A minibinder against a DUF7587 domain-containing protein

The starting design was a 71-residue minibinder that laid two helices against a DUF7587 domain-containing protein from a Chloroflexaceae bacterium. All structures and binding effects described here were computed, not measured.

Target sequence: MAEQQNLVYRVMRADEHPQALVVGIRAKNPLRRVHPQRHVTHGNIEQDNWISTTRNLLWALSMQPLEGQPIYTINLDAVQSQVIDLTILTNTRGWNPRSRNLALRASEVLIDTHIPPEAIISIIPYQE

Starting binder sequence: QATEEEREAYLLELRRKLRALRRKYKAKREAVAARAGELGPEEVERRMRDLFDDEMADKEALIQEYEAKIQ

Computed backbone of the complex, before any changes:
Amino acid sequence: MAEQQNLVYRVMRADEHPQALVVGIRAKNPLRRVHPQRHVTHGNIEQDNWISTTRNLLWALSMQPLEGQPIYTINLDAVQSQVIDLTILTNTRGWNPRSRNLALRASEVLIDTHIPPEAIISIIPYQE
Amino acid sequence: QATEEEREAYLLELRRKLRALRRKYKAKREAVAARAGELGPEEVERRMRDLFDDEMADKEALIQEYEAKIQ
């Protein structure tokens, strides 16, 4: 059977690239452990243990800032910490509708704490 | 199915349109903020939430258009 690729994409912050190629990607606050629903709604204004990625490359493009930052392609098979794929409906069971819709729209996959550098398989540079 | 060159061209076109969309909504949010004293905090919050929802809907529509072109 053909080998399936388990890929996600992340828009990298300026303080993450290119250092993440050596040390990996770390959550902003690995010790602040929050419910995934909280991260989906507040992760852009709070620091916690979750690292946001997306299954959808075009969604990642939509999230790039005006002063573009690169998109990393990440192989989830090389990630050793917890992964929660929010596109799987049972993983958002009991969530309020707005939170569930945000996660689905973003095709969001959460990774706990750390993405090792060996999980980073390509870089899509910003292009105007 | 698009070729690699066609895919790259479509992605570049999408990036340009997404940047234009972001500028549009940045300007709309700035216009609301400029009237904050007139509108009051509750109306500002309502308008900012509506602008966020509108921007997300426009992004989704644009992404769907380009998914059809690329795939």

On binder helix 1, L14 and L18 covered target L58, L61 and S62, while R15, R19 and R22 reached target loops around L66 and Q127. On helix 2, I63 rested against target L58 and W59, K59 hydrogen-bonded to the backbone of target S62, and E60 formed a salt bridge with target R105. Each step edited the best design so far, called the reference, and was judged against it.

1. Y66W on the binder lowered predicted binding relative to the starting design. The tyrosine, on helix 2, had only grazed target L58. The bulkier tryptophan may have been hard to accommodate, but the variant could not be placed on the target with confidence, so the cause remained uncertain. Y66 was kept.

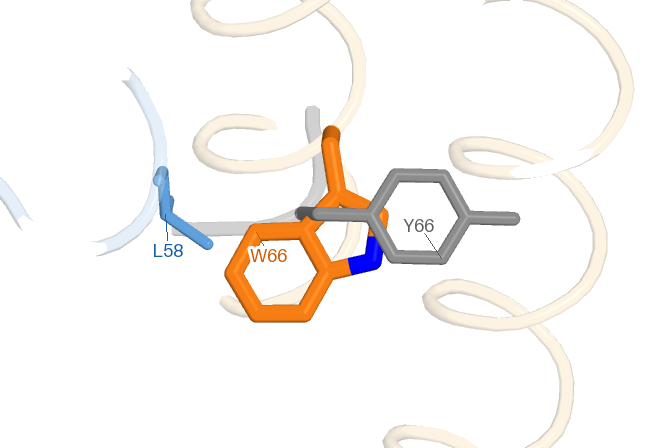
Y66W beside target L58, with the old side chain gray, the new one orange and target residues blue, as in all close-ups. Dashes in these pictures mark polar contacts in a single prediction; a bond that most other predictions lack is treated as absent in the text.

2. The M56S variant was expected to bind more strongly than the reference. On helix 2, methionine had brushed target W59 and R105, and serine lay just as lightly against these and L102. Nearby, binder K59 lost its hydrogen bond to the backbone of target S62 and settled against target W59. A smaller side chain perhaps let the helix seat more comfortably. This variant became the reference.

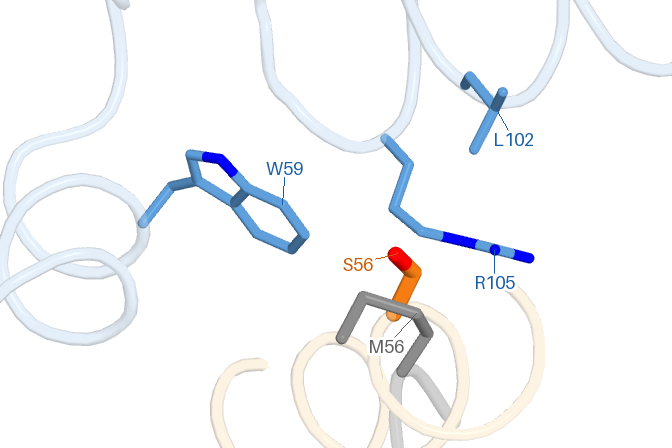
M56S with target W59, L102 and R105.

3. The R15K variant of the binder kept about the same predicted affinity. Arginine on helix 1 had lain against target Q127, whereas lysine leaned on target L61. The positive charge was preserved, and one contact apparently made up for the other. The edit was not carried forward.

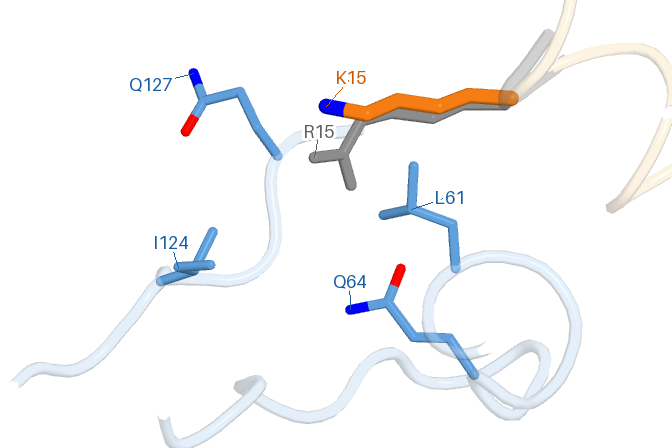
R15K with target L61, Q64, I124 and Q127.

4. Modelling R22K suggested far better binding to the target. The helix 1 arginine had hydrogen-bonded to the backbone of target M63 and Q64 and rested on P65 and L66. Lysine kept only the packing, so the contacts alone did not explain the gain. Possibly, holding a guanidinium group against the loop had cost more in strain or lost hydration than its bonds repaid. K22 entered the reference.

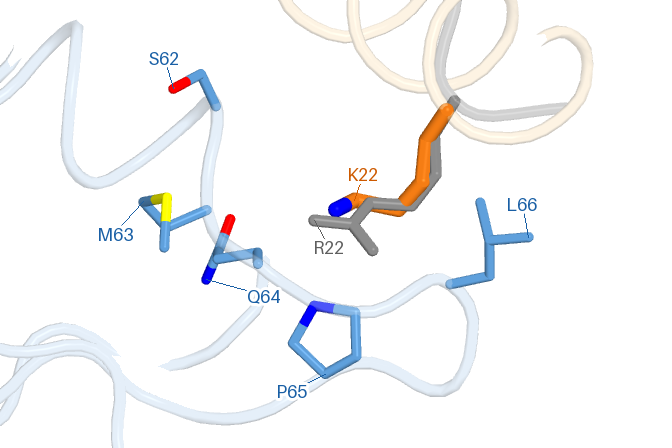
R22K beside target residues S62 through L66.

5. Carrying L18F and R49D, the modelled complex appeared more stable than the reference. On helix 1, phenylalanine offered a broader surface to the same target residues that leucine had covered, L61 and S62. On helix 2, arginine had sat against the like-charged target R98, and aspartate kept that contact while adding a salt bridge. The charge reversal was a plausible source of the gain, but neither edit was tried alone. Both were carried forward.

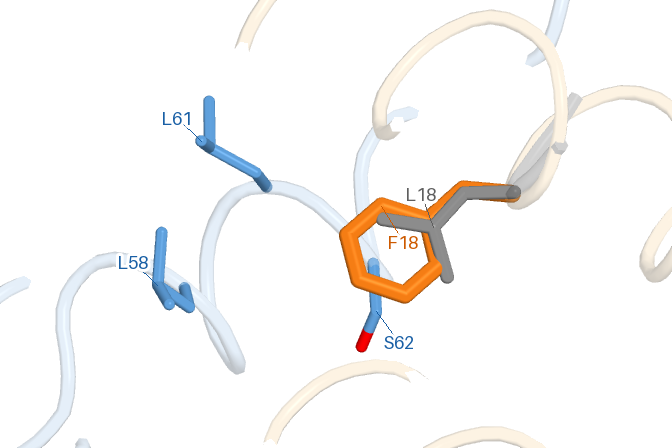
L18F with target L58, L61 and S62.

6. With S56Q, predicted binding went down sharply. Serine had only skimmed target W59, L102 and R105, whereas glutamine pressed against W59, and binder E67 gained contact with target L58. The added packing did not rescue the variant. Since serine had also outperformed methionine, this site seemed to suit a short side chain. S56 stayed.

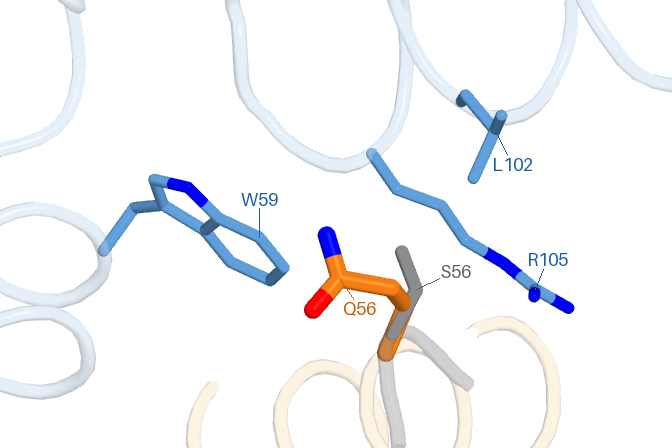
S56Q with target W59, L102 and R105.

7. E60T on the binder left predicted binding about level with the reference. The helix 2 glutamate had lain against target R105 in a salt bridge, while threonine made only glancing contact with target W59 and R105. The ion pair apparently contributed little overall, as often happens when water competes for the charges. The reference retained E60.

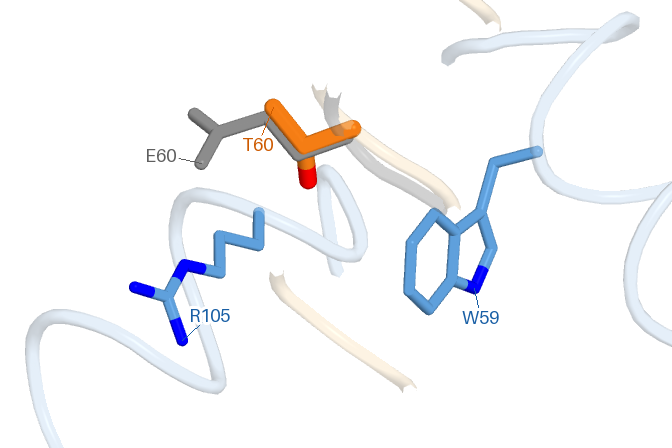
E60T with target W59 and R105.

8. The L11A variant was expected to bind on par with the reference. Leucine on helix 1 had just reached target L58 and L61, and alanine had no lasting contact. Target L58 also lost binder L14 as a partner and gained binder Y66. Position 11 thus seemed peripheral, and the edit was not adopted.

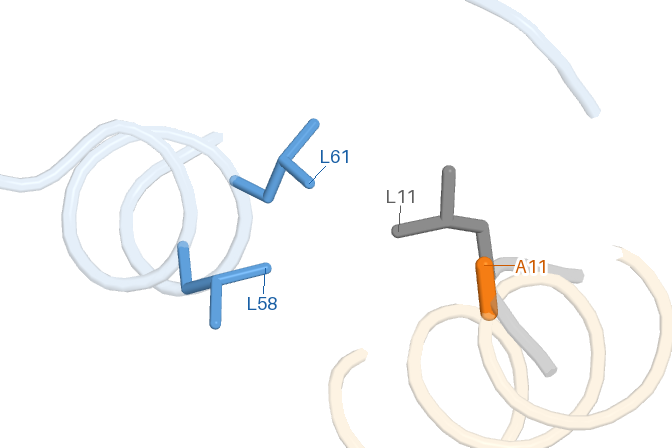
L11A with target L58 and L61.

9. The F18H variant of the binder suffered a large loss of predicted affinity. Phenylalanine had covered target L61 and S62, but no reliable arrangement of the complex emerged with histidine. A smaller, more polar ring would probably be costly to bury against a leucine, although no new contacts were available to support that reading. F18 was kept.

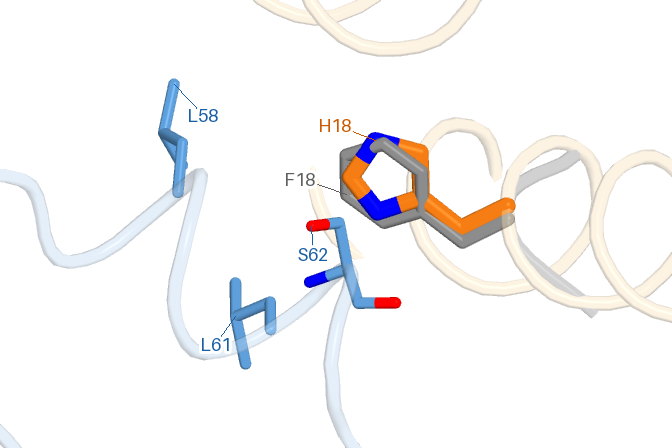
F18H, laid onto the earlier design's pose, with target L58, L61 and S62.

10. Modelling R15H with R19K suggested poorer binding to the target. At position 15, histidine gave up arginine's packing and hydrogen bond with target Q127 and lay against Y126. One turn along helix 1, K19 preserved the contact with target L66 and added a hydrogen bond to Y126 and a salt bridge with E128. Binder E67 also met target L58. These gains left the decline unexplained, and neither edit could be singled out. Both were dropped.

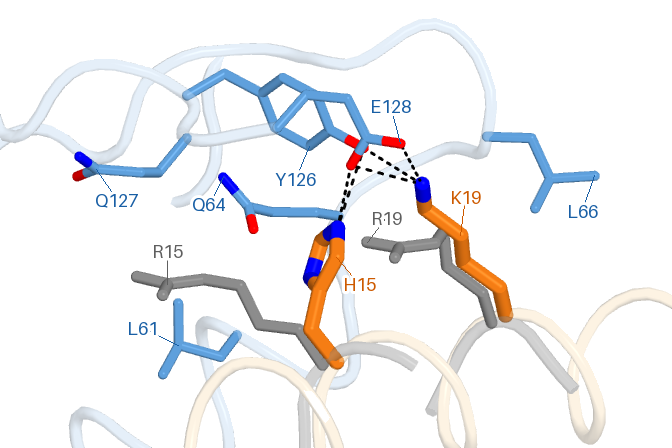
R15H and R19K with target L66, Y126, Q127 and E128.

11. Carrying D53E, the computed complex appeared far less stable than the reference. The helix 2 aspartate had both packed and paired its charge with target R98. Glutamate formed salt bridges with target R98 and R105 but lost the packing, and the hydrogen bond from binder R15 shifted to the backbone of target Q127. With charge unchanged, the extra methylene presumably spoiled a close fit. D53 stayed.

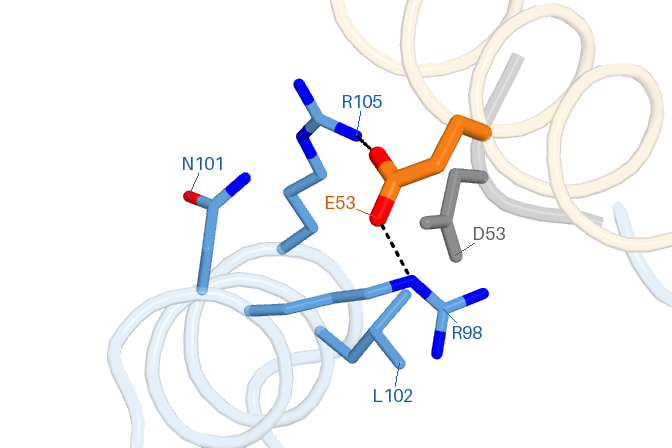
D53E with target R98, N101, L102 and R105.

12. With E60D and I63Y, predicted binding fell steeply. Binder E60 had paired with target R105, and binder I63 had nestled against target L58 and W59. The variant yielded no trustworthy placement. Because position 60 had tolerated threonine, crowding by tyrosine was the likelier cause, though a penalty from aspartate could not be excluded. Neither edit was kept.

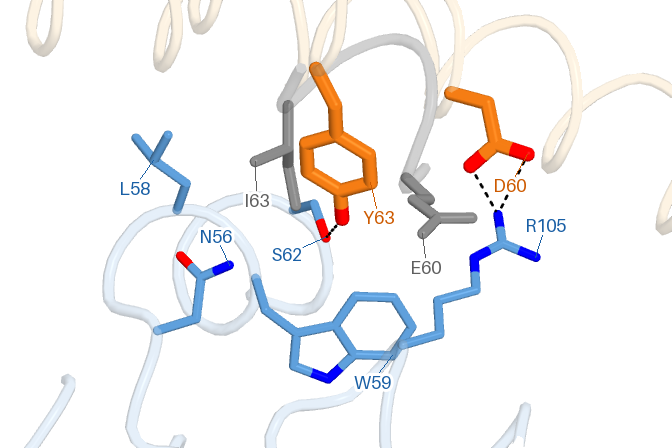
E60D and I63Y with target L58, W59 and R105.

13. K22L and D49I on the binder brought predicted binding far below the reference. Leucine maintained lysine's contacts with target P65 and L66. Isoleucine lost the packing and salt bridge with target R98 and met H42 instead. Elsewhere, binder Y66 replaced L14 against target L58, and binder R15 lost its hydrogen bond to target Q127. The missing ion pair was a reasonable suspect, but the edits were not separated. Both were discarded.

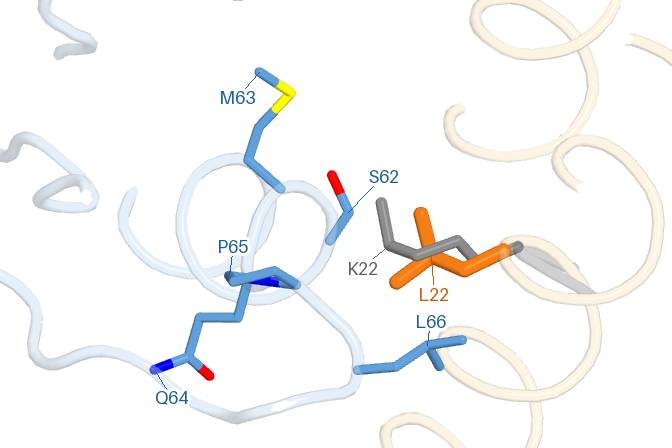
K22L beside target residues S62 through L66.

14. The variant with K22T and D49W was expected to bind more weakly than the reference. Threonine held target L66 but let go of P65. Tryptophan spread over target T41, R98 and L102 without aspartate's salt bridge, and binder D50 paired with target R98 instead. Packing was lost between binder R15 and target Q127, and between binder K59 and target W59. The new contacts apparently fell short of replacing the old, and the reference stood.

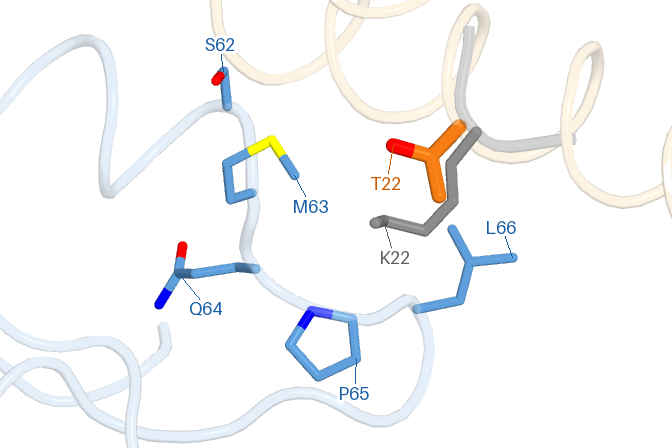
K22T beside target residues S62 through L66.

15. The K22T variant of the binder roughly kept its predicted affinity. Threonine again touched target L66 without P65. Binder D53 gained a backbone hydrogen bond with target R105, while binder K59 left target W59. This result pointed to D49W as the liability in step 14. It also suggested that step 4 owed more to removing arginine than to installing lysine. K22 remained in the reference.

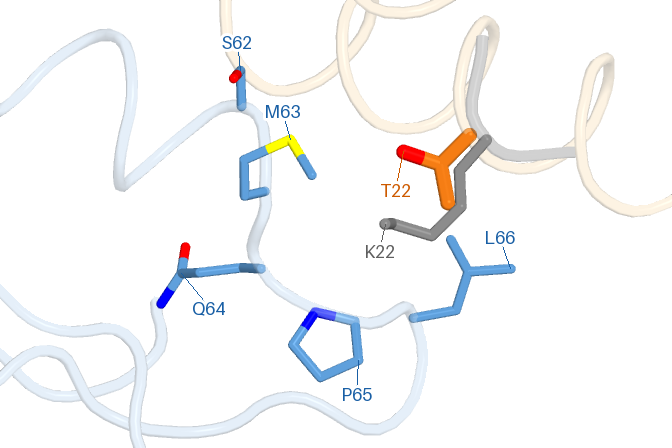
K22T with target Q64, P65 and L66.

16. Modelling F52M suggested better binding to the target. Both side chains extended from helix 2 onto target L102, so no change of partner accounted for the improvement. Flexible methionine may have moulded itself to the leucine better than a rigid ring could, while keeping the contact nonpolar. M52 joined the reference.

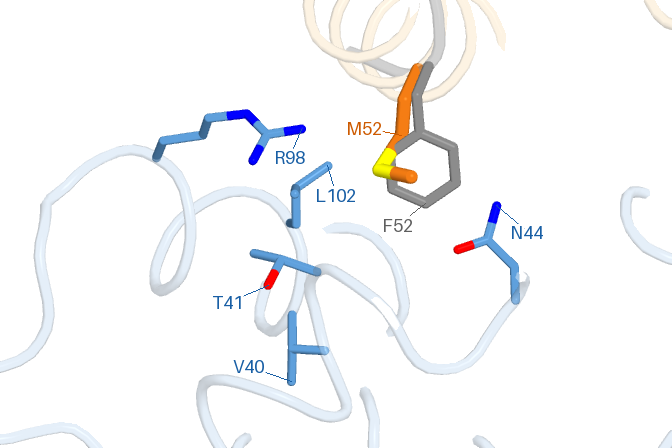
F52M with target V40, T41, N44, R98 and L102.

17. Carrying R47Q, the modelled complex appeared about as stable as the reference. Neither arginine nor glutamine made persistent contact with the target from this helix 2 position, which probably explained why removing the charge mattered so little. The edit was set aside.

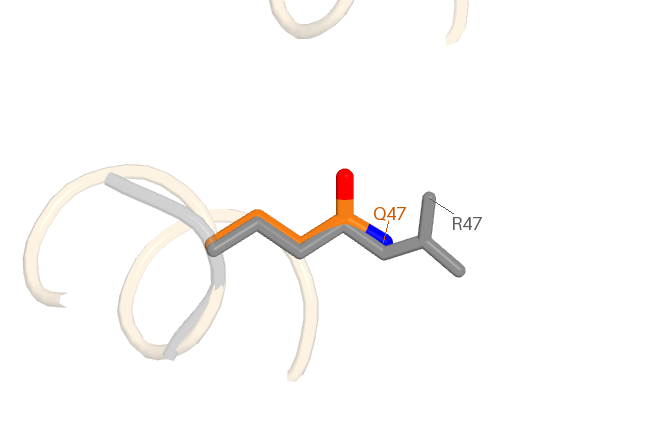
R47Q, with no target residue close enough to be drawn.

18. With F18M and S56Q, predicted binding dropped greatly. Methionine kept phenylalanine's contact with target S62 but lost L61, and glutamine grazed target W59 and R105 without serine's light touch on L102. Binder R19, K22 and E67 gained hydrogen bonds to target Y126, the Q64 backbone and N56, respectively. Binder R15, K22 and D49 lost their respective packing against target Q127, P65 and R98. S56Q alone had already been very damaging, so the share of F18M was unclear. Neither was retained.

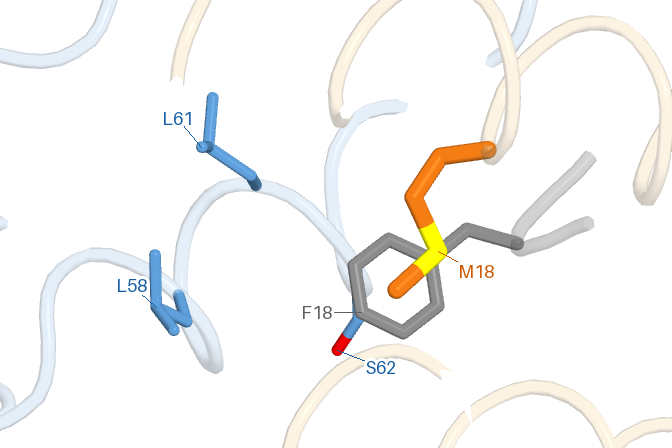
F18M with target L58, L61 and S62.

The best design overall came from step 16 and carried L18F, R22K, R49D, F52M and M56S. It was predicted to bind far better than the starting design, and its interface was modelled with confidence.

Final binder sequence: QATEEEREAYLLELRRKFRALKRKYKAKREAVAARAGELGPEEVERRMDDLMDDESADKEALIQEYEAKIQ

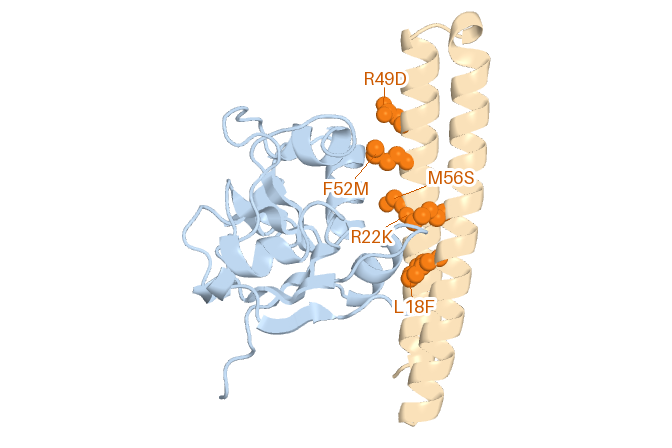
The whole final complex, with the target pale blue, the binder pale orange and side chains that differ from the start as orange spheres.

The predictions favored a binder that covered target L58, W59, L61 and S62 with nonpolar surface, supplied here by L14, F18, I63 and the side chain of K59. Opposite target R98, they favored aspartates at binder positions 49 and 53, with methionine at 52 against target L102 and a small serine at 56. Along the target loop at P65 and L66, where binder R19 and R23 also rested, lysine or threonine suited position 22 better than arginine. Binder positions 11, 15, 47 and 60 each tolerated the single edit tried alone there.

The predictions disfavored histidine at binder position 18, glutamate at 53, longer side chains at 56 and tryptophan at 66. Less certainly, because the evidence came from paired edits, they also argued against bulky nonpolar residues at 49 and tyrosine at 63. Extra hydrogen bonds and salt bridges were unreliable guides to predicted affinity, which seemed to depend more on side chains of suitable size and shape.